Interviewer: The target is a PKD domain-containing protein from Dinghuibacter.

Its sequence: MKKLYLAGLVGASILLFYCQKSAPLAYQPPVVTVTSFSSMLSGRATVHPGTSLSFYLWSQVSGPRRAMIDHPSQAATSVSGLVPGTYVFELFATDNKGATGSAYDTLQVTAL

The starting minibinder: DSVEEIKKLIKRYKKVFNEIKEKPDKNAEEKAEEMKRLVLEMRRTAKDISKEEFEKIAKENDDFAEFLRYIYPEREKVQ

Folding the sequences together gives this model.
Amino acid sequence: MKKLYLAGLVGASILLFYCQKSAPLAYQPPVVTVTSFSSMLSGRATVHPGTSLSFYLWSQVSGPRRAMIDHPSQAATSVSGLVPGTYVFELFATDNKGATGSAYDTLQVTAL
Amino acid sequence: DSVEEIKKLIKRYKKVFNEIKEKPDKNAEEKAEEMKRLVLEMRRTAKDISKEEFEKIAKENDDFAEFLRYIYPEREKVQ
Repeated sequence: MKKLYLAGLVGASILLFYCQKSAPLAYQPPVVTVTSFSSMLSGRATVHPGTSLSFYLWSQVSGPRRAMIDHPSQAATSVSGLVPGTYVFELFATDNKGATGSAYDTLQVTAL
Repeated sequence: DSVEEIKKLIKRYKKVFNEIKEKPDKNAEEKAEEMKRLVLEMRRTAKDISKEEFEKIAKENDDFAEFLRYIYPEREKVQ
């Protein structure tokens, strides 16, 4: 089994002379980024080259009450049932190889 | 036995994965947490499995093989 990436003269040297021993980019699970605005959650995932996204999944990690995530399997969703306080949500993303990555979003809800 | 345990963990992980894929319902929080827990348990269990034997397990689960190879703890350098 044998490896290493990189942009660099060391990587290039290995590629030129022992190309068959050079590893491709190591497999990486989805890398997730998230944001929110008002009562909307939004995210995206960067998946490893040669893989495809299988699904997103939102969940609530914490908060003053259990909110309703209107479309928990979509990258963007509205959230309802919010009261003032701090909520933490997590977006999971999975690829077609079964791997999961995630990120957290903190949503501050203020009194009207 | 670690080999039997990791096979059970993989089977359970696939089950939760497919449940989410087919029915992303109100149990999303519970299912997401279960997937996180299963990954940690698979990594822990894999520490007791040789790389050669783990590769056989990954090949038997071809649809998840790249993921399984990723979670295998890299610590055994050829000495």

Designer: Every structure and binding outcome here is computed, not measured.

Interviewer: If we swap in F67D, does the binder hold on any differently?

Designer: Yes, its predicted hold weakens. Helix 4 trades a ring for an acid, but neither version docks convincingly, so contacts can't say why. The start remains the reference, our best design so far.

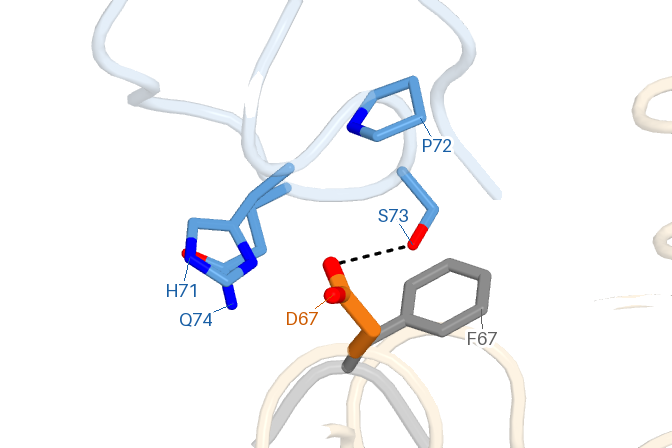
F67D near target Pro72 and Ser73, with the binders overlaid, the old side chain gray, the new orange and target residues blue. Only one of the repeated predictions is pictured each time, with dashes for its possible hydrogen bonds; the description keeps to bonds found in a majority of the models.

Interviewer: Should F64Y be considered a gain-of-binding edit?

Designer: No, it loses predicted binding. It adds a hydroxyl on helix 4, and the placement stays too uncertain to interpret.

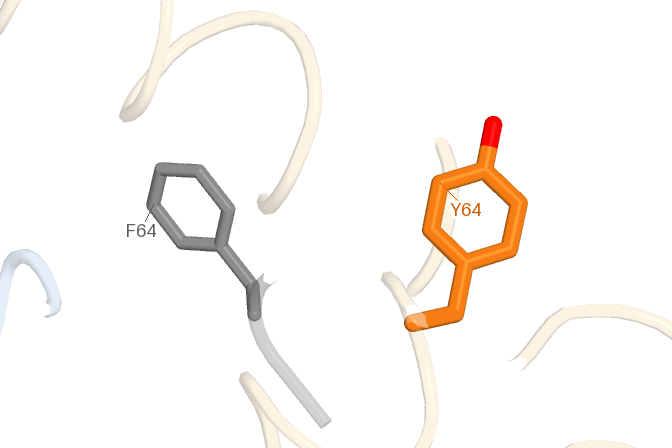
F64Y, with no target residue close enough to draw.

Interviewer: Is binding diminished with E66Y?

Designer: Yes, in the prediction. An aromatic replaces an acid on helix 4, again without a trustworthy pose to explain the drop.

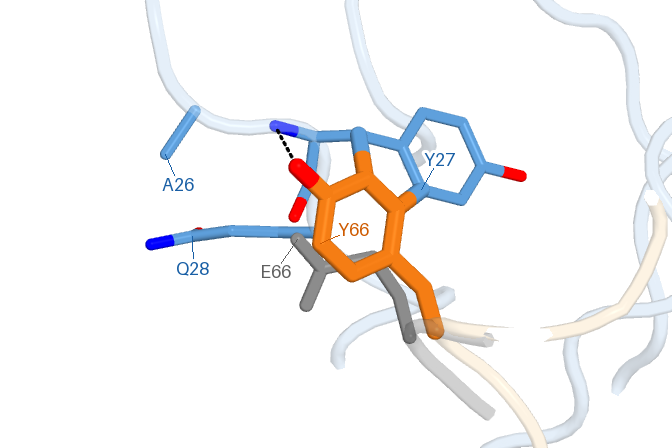
E66Y near target Ala26, Tyr27 and Gln28.

Interviewer: Tell me whether A32F gains or loses affinity.

Designer: It loses predicted affinity. The added bulk on helix 2 doesn't settle the binder anywhere, so the start stays the reference.

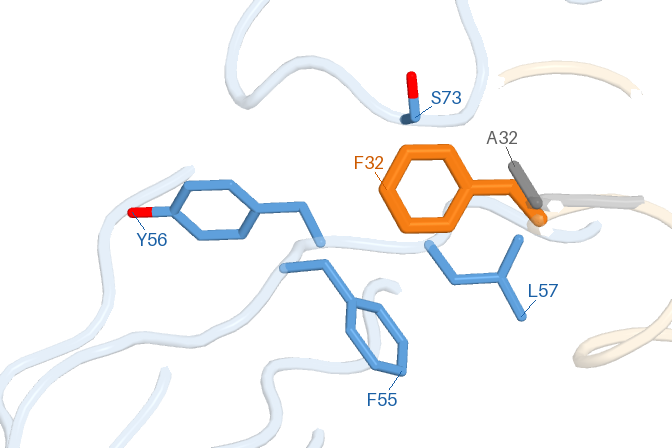
A32F near target Phe55 and Leu57.

Interviewer: Does swapping in F67Y change the hold?

Designer: Yes, it is predicted to hold better, and becomes the reference. A credible pose appears, with binder Tyr67 against target Tyr27, Pro29, Gly98 and Ala99. A flat ring suits these small or cyclic residues, though the contacts don't show why the added hydroxyl helps.

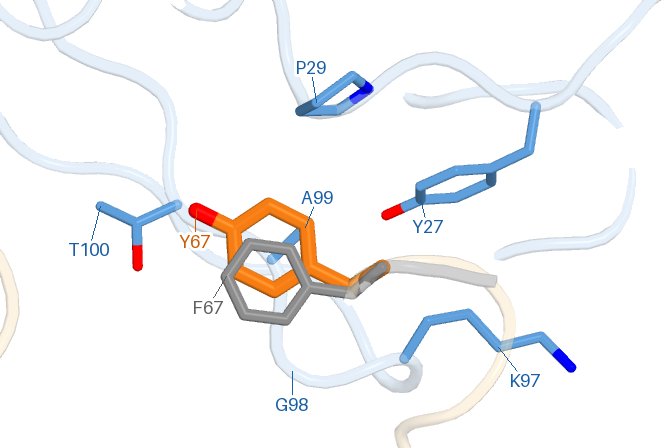
F67Y with target Tyr27, Pro29, Gly98 and Ala99.

Interviewer: Is Y13L a gain-of-binding edit?

Designer: No, predicted binding falls sharply. Binder Tyr13, on helix 1, hydrogen-bonds to target Thr100 and the backbone of Gly98. Leucine's side chain can make neither bond, which may be why the pose becomes unreliable.

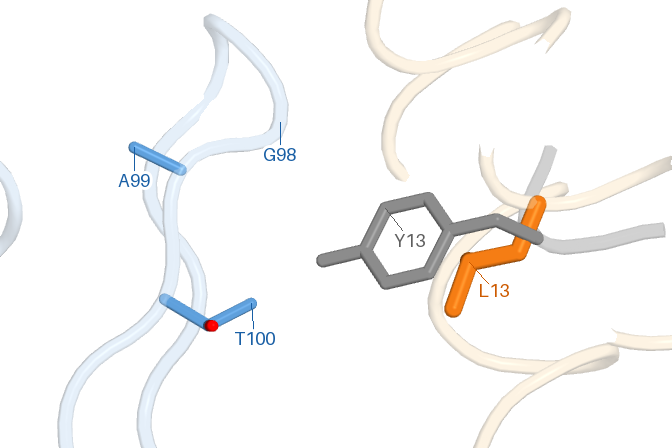
Y13L with target Gly98, Ala99 and Thr100.

Interviewer: Does P24M diminish binding?

Designer: No, predicted binding is greatly enhanced, making this the reference. In a binder loop, Pro24 touches target Ser73; Met24 also reaches Phe55, plausibly because a long, flexible, nonpolar side chain fits against that ring. Elsewhere, binder Met35 gains contact with target Phe92, while binder Tyr13 loses its bond to Thr100.

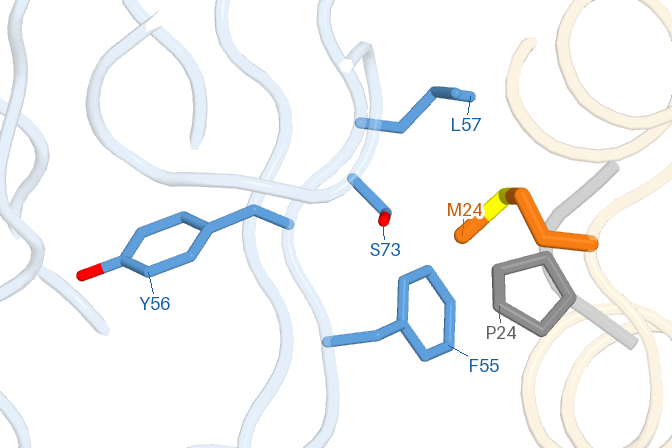
P24M with target Phe55 and Ser73.

Interviewer: Do K36A and Y67F together gain or lose affinity?

Designer: They lose much predicted affinity, and the docking becomes uncertain. Alanine removes helix 2's Lys36, which forms a salt bridge with target Glu90 and lies against Phe92. Phenylalanine removes binder Tyr67's hydroxyl. This round can't divide the blame.

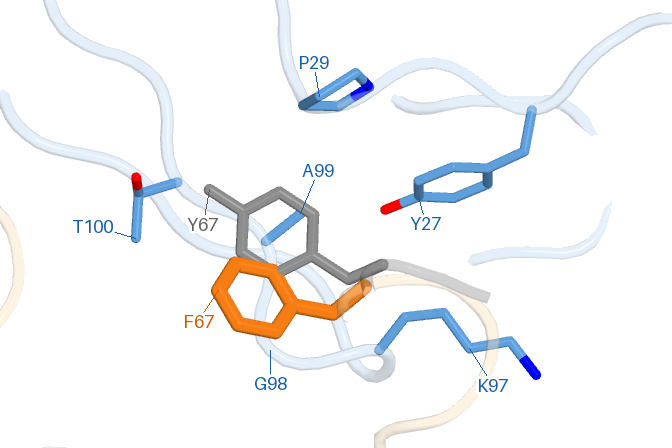
Y67F overlaid on the earlier pose, near target Tyr27, Pro29 and Gly98.

Interviewer: With V39T swapped in, is the hold any different?

Designer: Yes, the modelled hold is weaker. Neither side chain at this helix 2 position steadily touches the target, yet binder Tyr67 loses contact with target Pro29. Perhaps the polar threonine disturbs the binder's own packing.

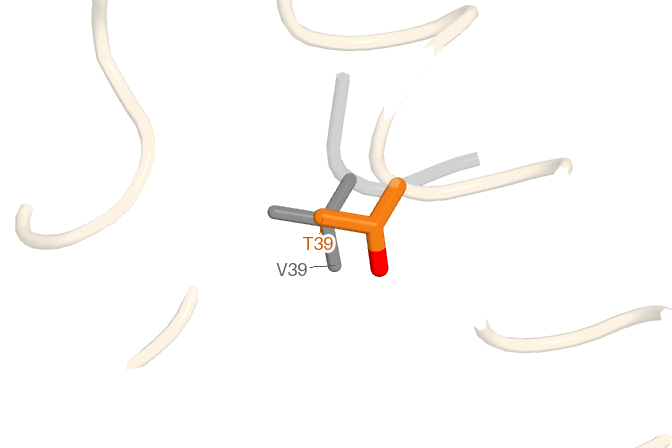
V39T, with no target residue close enough to draw.

Interviewer: Should M35N count as a gain of binding?

Designer: No, it is a large predicted loss, leaving no dependable pose. Binder Met35, on helix 2, rests against target Phe92. The shorter, polar asparagine probably can't cover that hydrophobic ring.

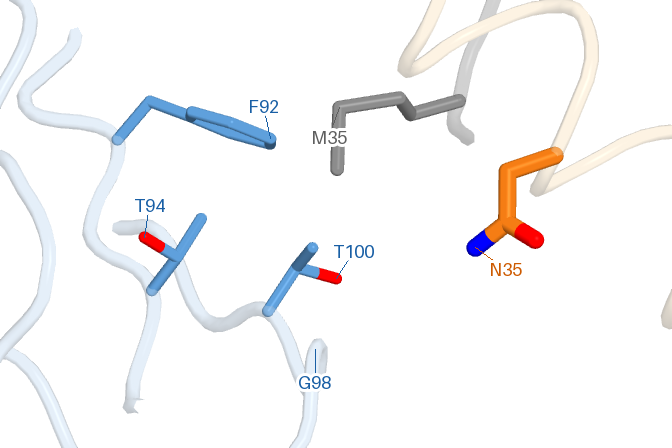
M35N overlaid on the earlier pose, near target Phe92 and Thr94.

Interviewer: Is binding diminished with Y67R?

Designer: Yes, severely in the prediction. Binder Tyr67's fit against target Tyr27, Pro29, Gly98 and Ala99 gives way to an unsettled pose. A flexible, charged side chain seems ill suited to that uncharged patch.

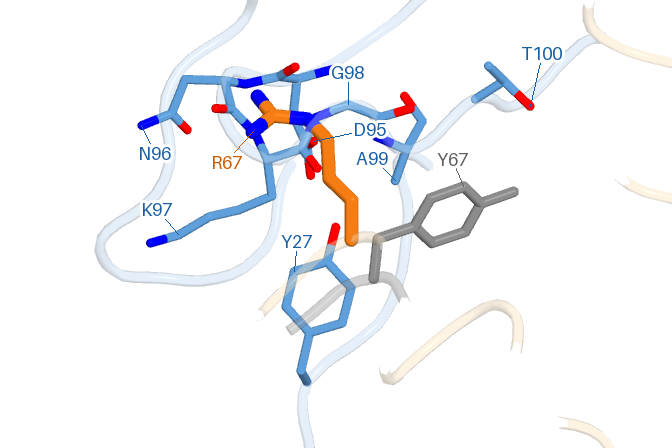
Y67R overlaid on the earlier pose, near target Tyr27, Lys97 and Gly98.

Interviewer: Tell me whether P73R gains or loses affinity.

Designer: It gains predicted affinity and becomes the reference. Binder Pro73, on helix 4, has no lasting target contact, whereas arginine hydrogen-bonds to the backbone of target Tyr27. Its reach and hydrogen-bond donors likely suit that loop. Binder Lys36 also gains a hydrogen bond to target Tyr104.

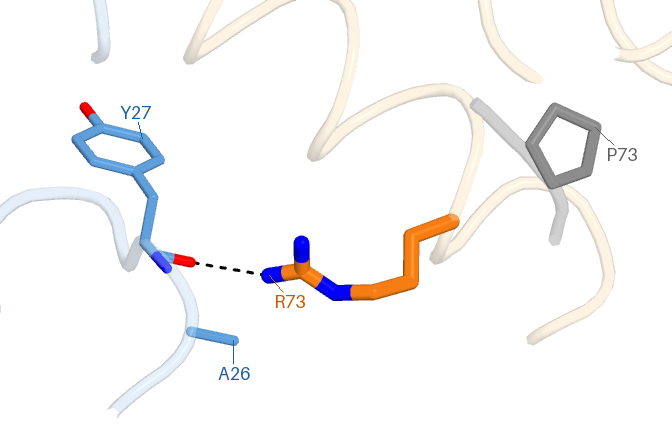
P73R with target Ala26 and Tyr27.

Interviewer: If we swap in E66P, does the hold change?

Designer: Not really; the prediction is about the same, so the reference stands. Glutamate and proline both lie against target Tyr27 and Lys97, suggesting the acid isn't needed there.

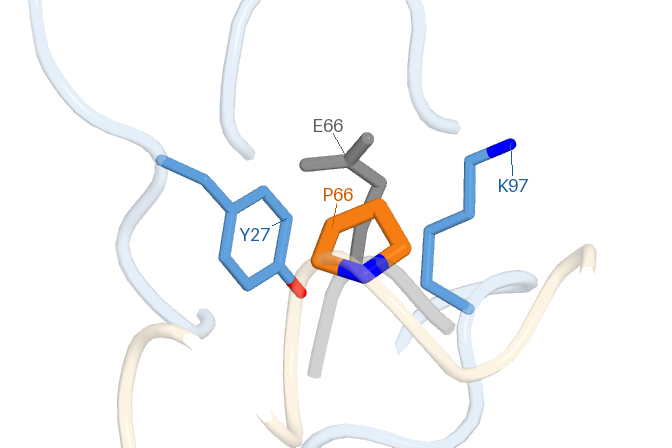
E66P with target Tyr27 and Lys97.

Interviewer: Is I20L combined with E66P a gain of binding?

Designer: Yes, a predicted gain, and both edits enter the reference. On helix 1, Leu20 meets target Phe55 as Ile20 does, and Pro66 keeps the same partners. Binder Glu29 loses a salt bridge to target Arg66, and binder Lys36 its bond to Tyr104, so the contacts don't explain the improvement. Since E66P alone is neutral, I suspect leucine's shape, alone or together with the proline.

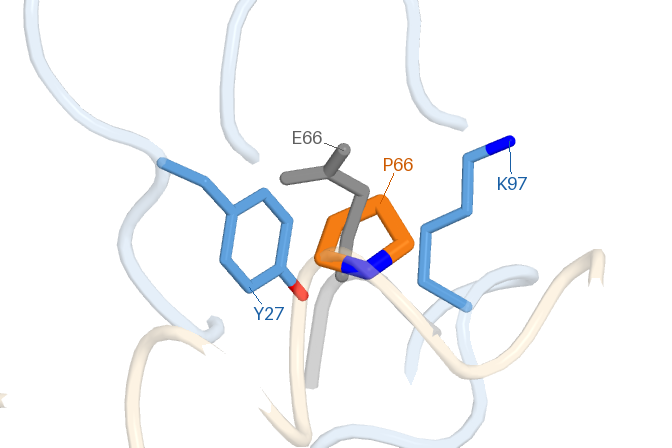
E66P in the double variant, with target Tyr27 and Lys97.

Interviewer: Do Y13T and E29W together diminish binding?

Designer: Yes, predicted binding is greatly diminished, with no clear placement. Threonine is probably too short for binder Tyr13's bond to the target's Gly98 backbone. Tryptophan may crowd target Ser59, which helix 2's Glu29 touches. Either could be responsible.

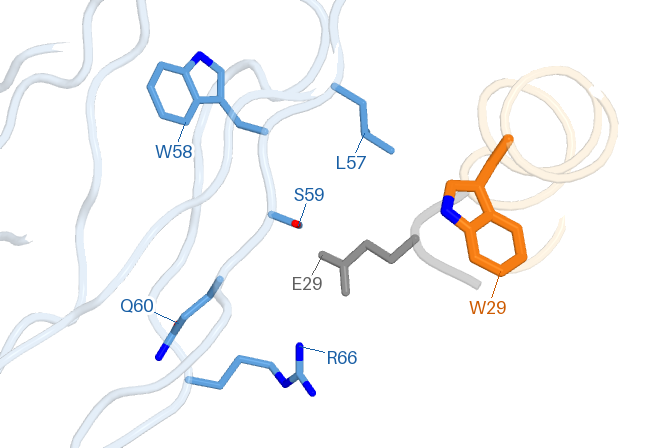
E29W overlaid on the earlier pose, near target Leu57, Ser59 and Arg66.

Interviewer: Does Y67F by itself gain or lose affinity?

Designer: Neither; predicted affinity is about unchanged, and Tyr67 stays. In this reference it also hydrogen-bonds to target Thr100. Phenylalanine gives up that bond and the contacts with Tyr27 and Pro29, keeps Gly98 and Ala99, and picks up Lys97, as does binder Phe64. The hydroxyl that helps the starting design seems dispensable now. That casts suspicion on K36A in the earlier pair, though the background differs.

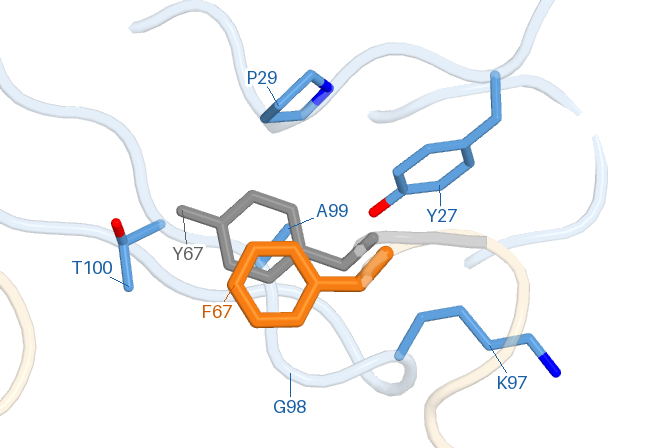
Y67F with target Lys97, Gly98, Ala99 and Thr100.

Interviewer: If we swap in Y13R and M35G, is the hold different?

Designer: Yes, it is predicted to be far weaker, and the pose is in doubt. Arginine may not reproduce binder Tyr13's bond to the target's Gly98 backbone. Glycine leaves no side chain to cover target Phe92 and can loosen a helix. Their effects can't be separated.

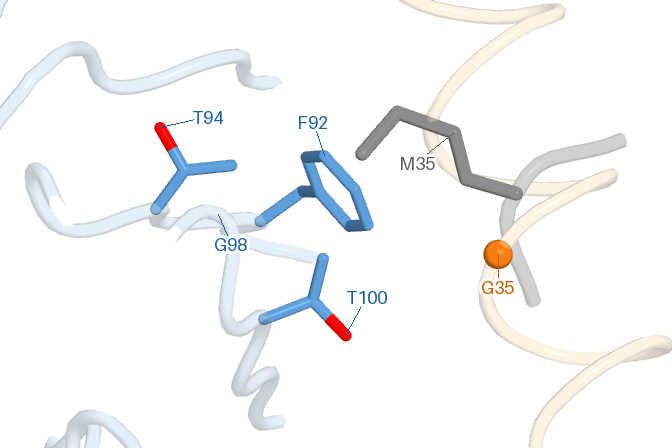
M35G overlaid on the earlier pose, near target Phe92 and Thr94.

Interviewer: Should L20W with Y67T be considered a gain of binding?

Designer: No, the pair loses heavily in the prediction and fails to dock convincingly. Tryptophan may be too large where binder Leu20 meets target Phe55, while threonine removes the ring spanning target Tyr27, Pro29, Gly98 and Ala99. One or both could matter.

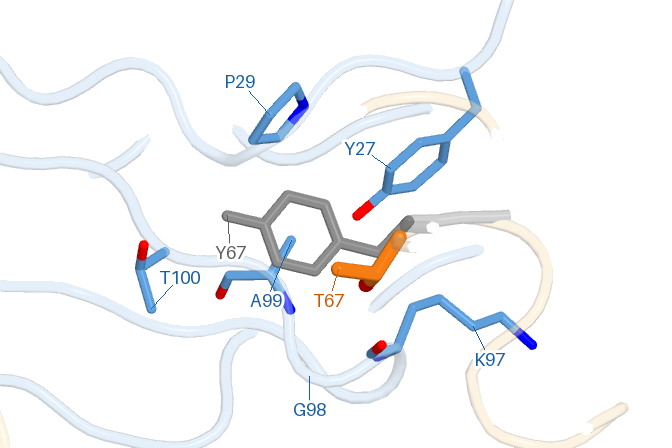
Y67T overlaid on the earlier pose, near target Tyr27, Pro29 and Gly98.

Interviewer: Is binding diminished with P66Y?

Designer: No, predicted binding is about the same, so Pro66 stays. Tyrosine touches the same target Tyr27 and Lys97. Binder Asp63 gains packing and a salt bridge with Lys97, but binder Tyr67 leaves target Gly98, and binder Tyr70 shifts from target Tyr27 to Gln28. These changes may cancel out.

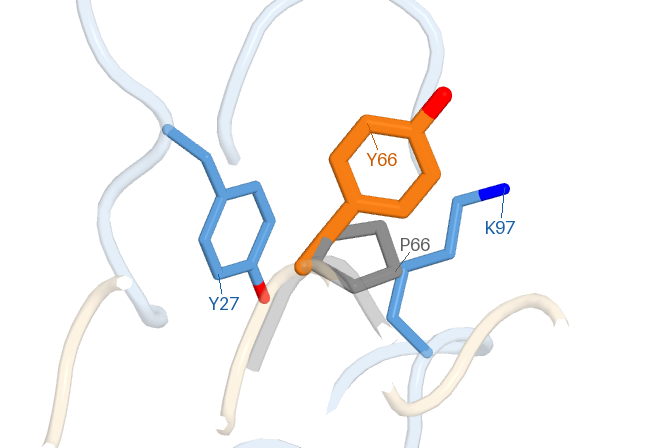
P66Y with target Tyr27 and Lys97.

Interviewer: Which design is best overall?

Designer: The one carrying I20L, P24M, E66P, F67Y and P73R. It has a confidently modelled interface and far better predicted binding than the start.

Its sequence: DSVEEIKKLIKRYKKVFNELKEKMDKNAEEKAEEMKRLVLEMRRTAKDISKEEFEKIAKENDDFAPYLRYIYREREKVQ

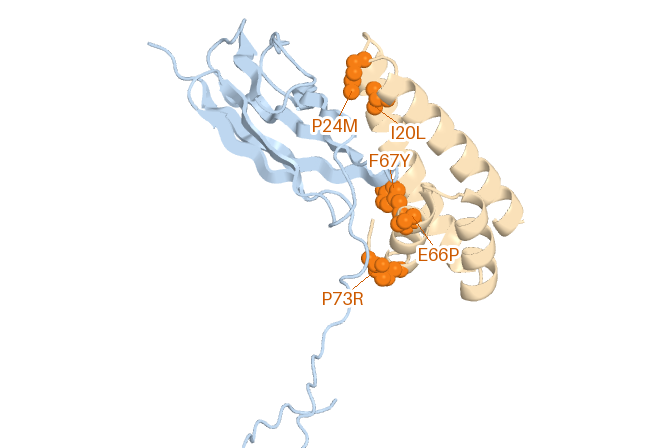
The final complex, with the target pale blue, the binder pale orange and the changed side chains as orange spheres.

Interviewer: What does this target want from a binder?

Designer: The predictions favor nonpolar cover for the target's strands: binder Leu20 and Met24 on Phe55, Met24 also on Leu57, and Met35 on Phe92. On the target's loops, they favor an aromatic at binder position 67 over Gly98 and Ala99, with tyrosine also reaching Tyr27, Pro29 and Thr100.

The favored polar contacts are binder Tyr13 to the target's Gly98 backbone, binder Arg73 to the Tyr27 backbone, and probably binder Lys36 to Glu90. Binder Glu33 sits near that same acid, a possible repulsion that remains untested.

Binder position 66 tolerates glutamate, proline or tyrosine once the pose is established. The predictions argue against replacing Tyr13, shortening Met35, putting a charge at 67, or making Val39 polar, even though it has no steady contact with the target.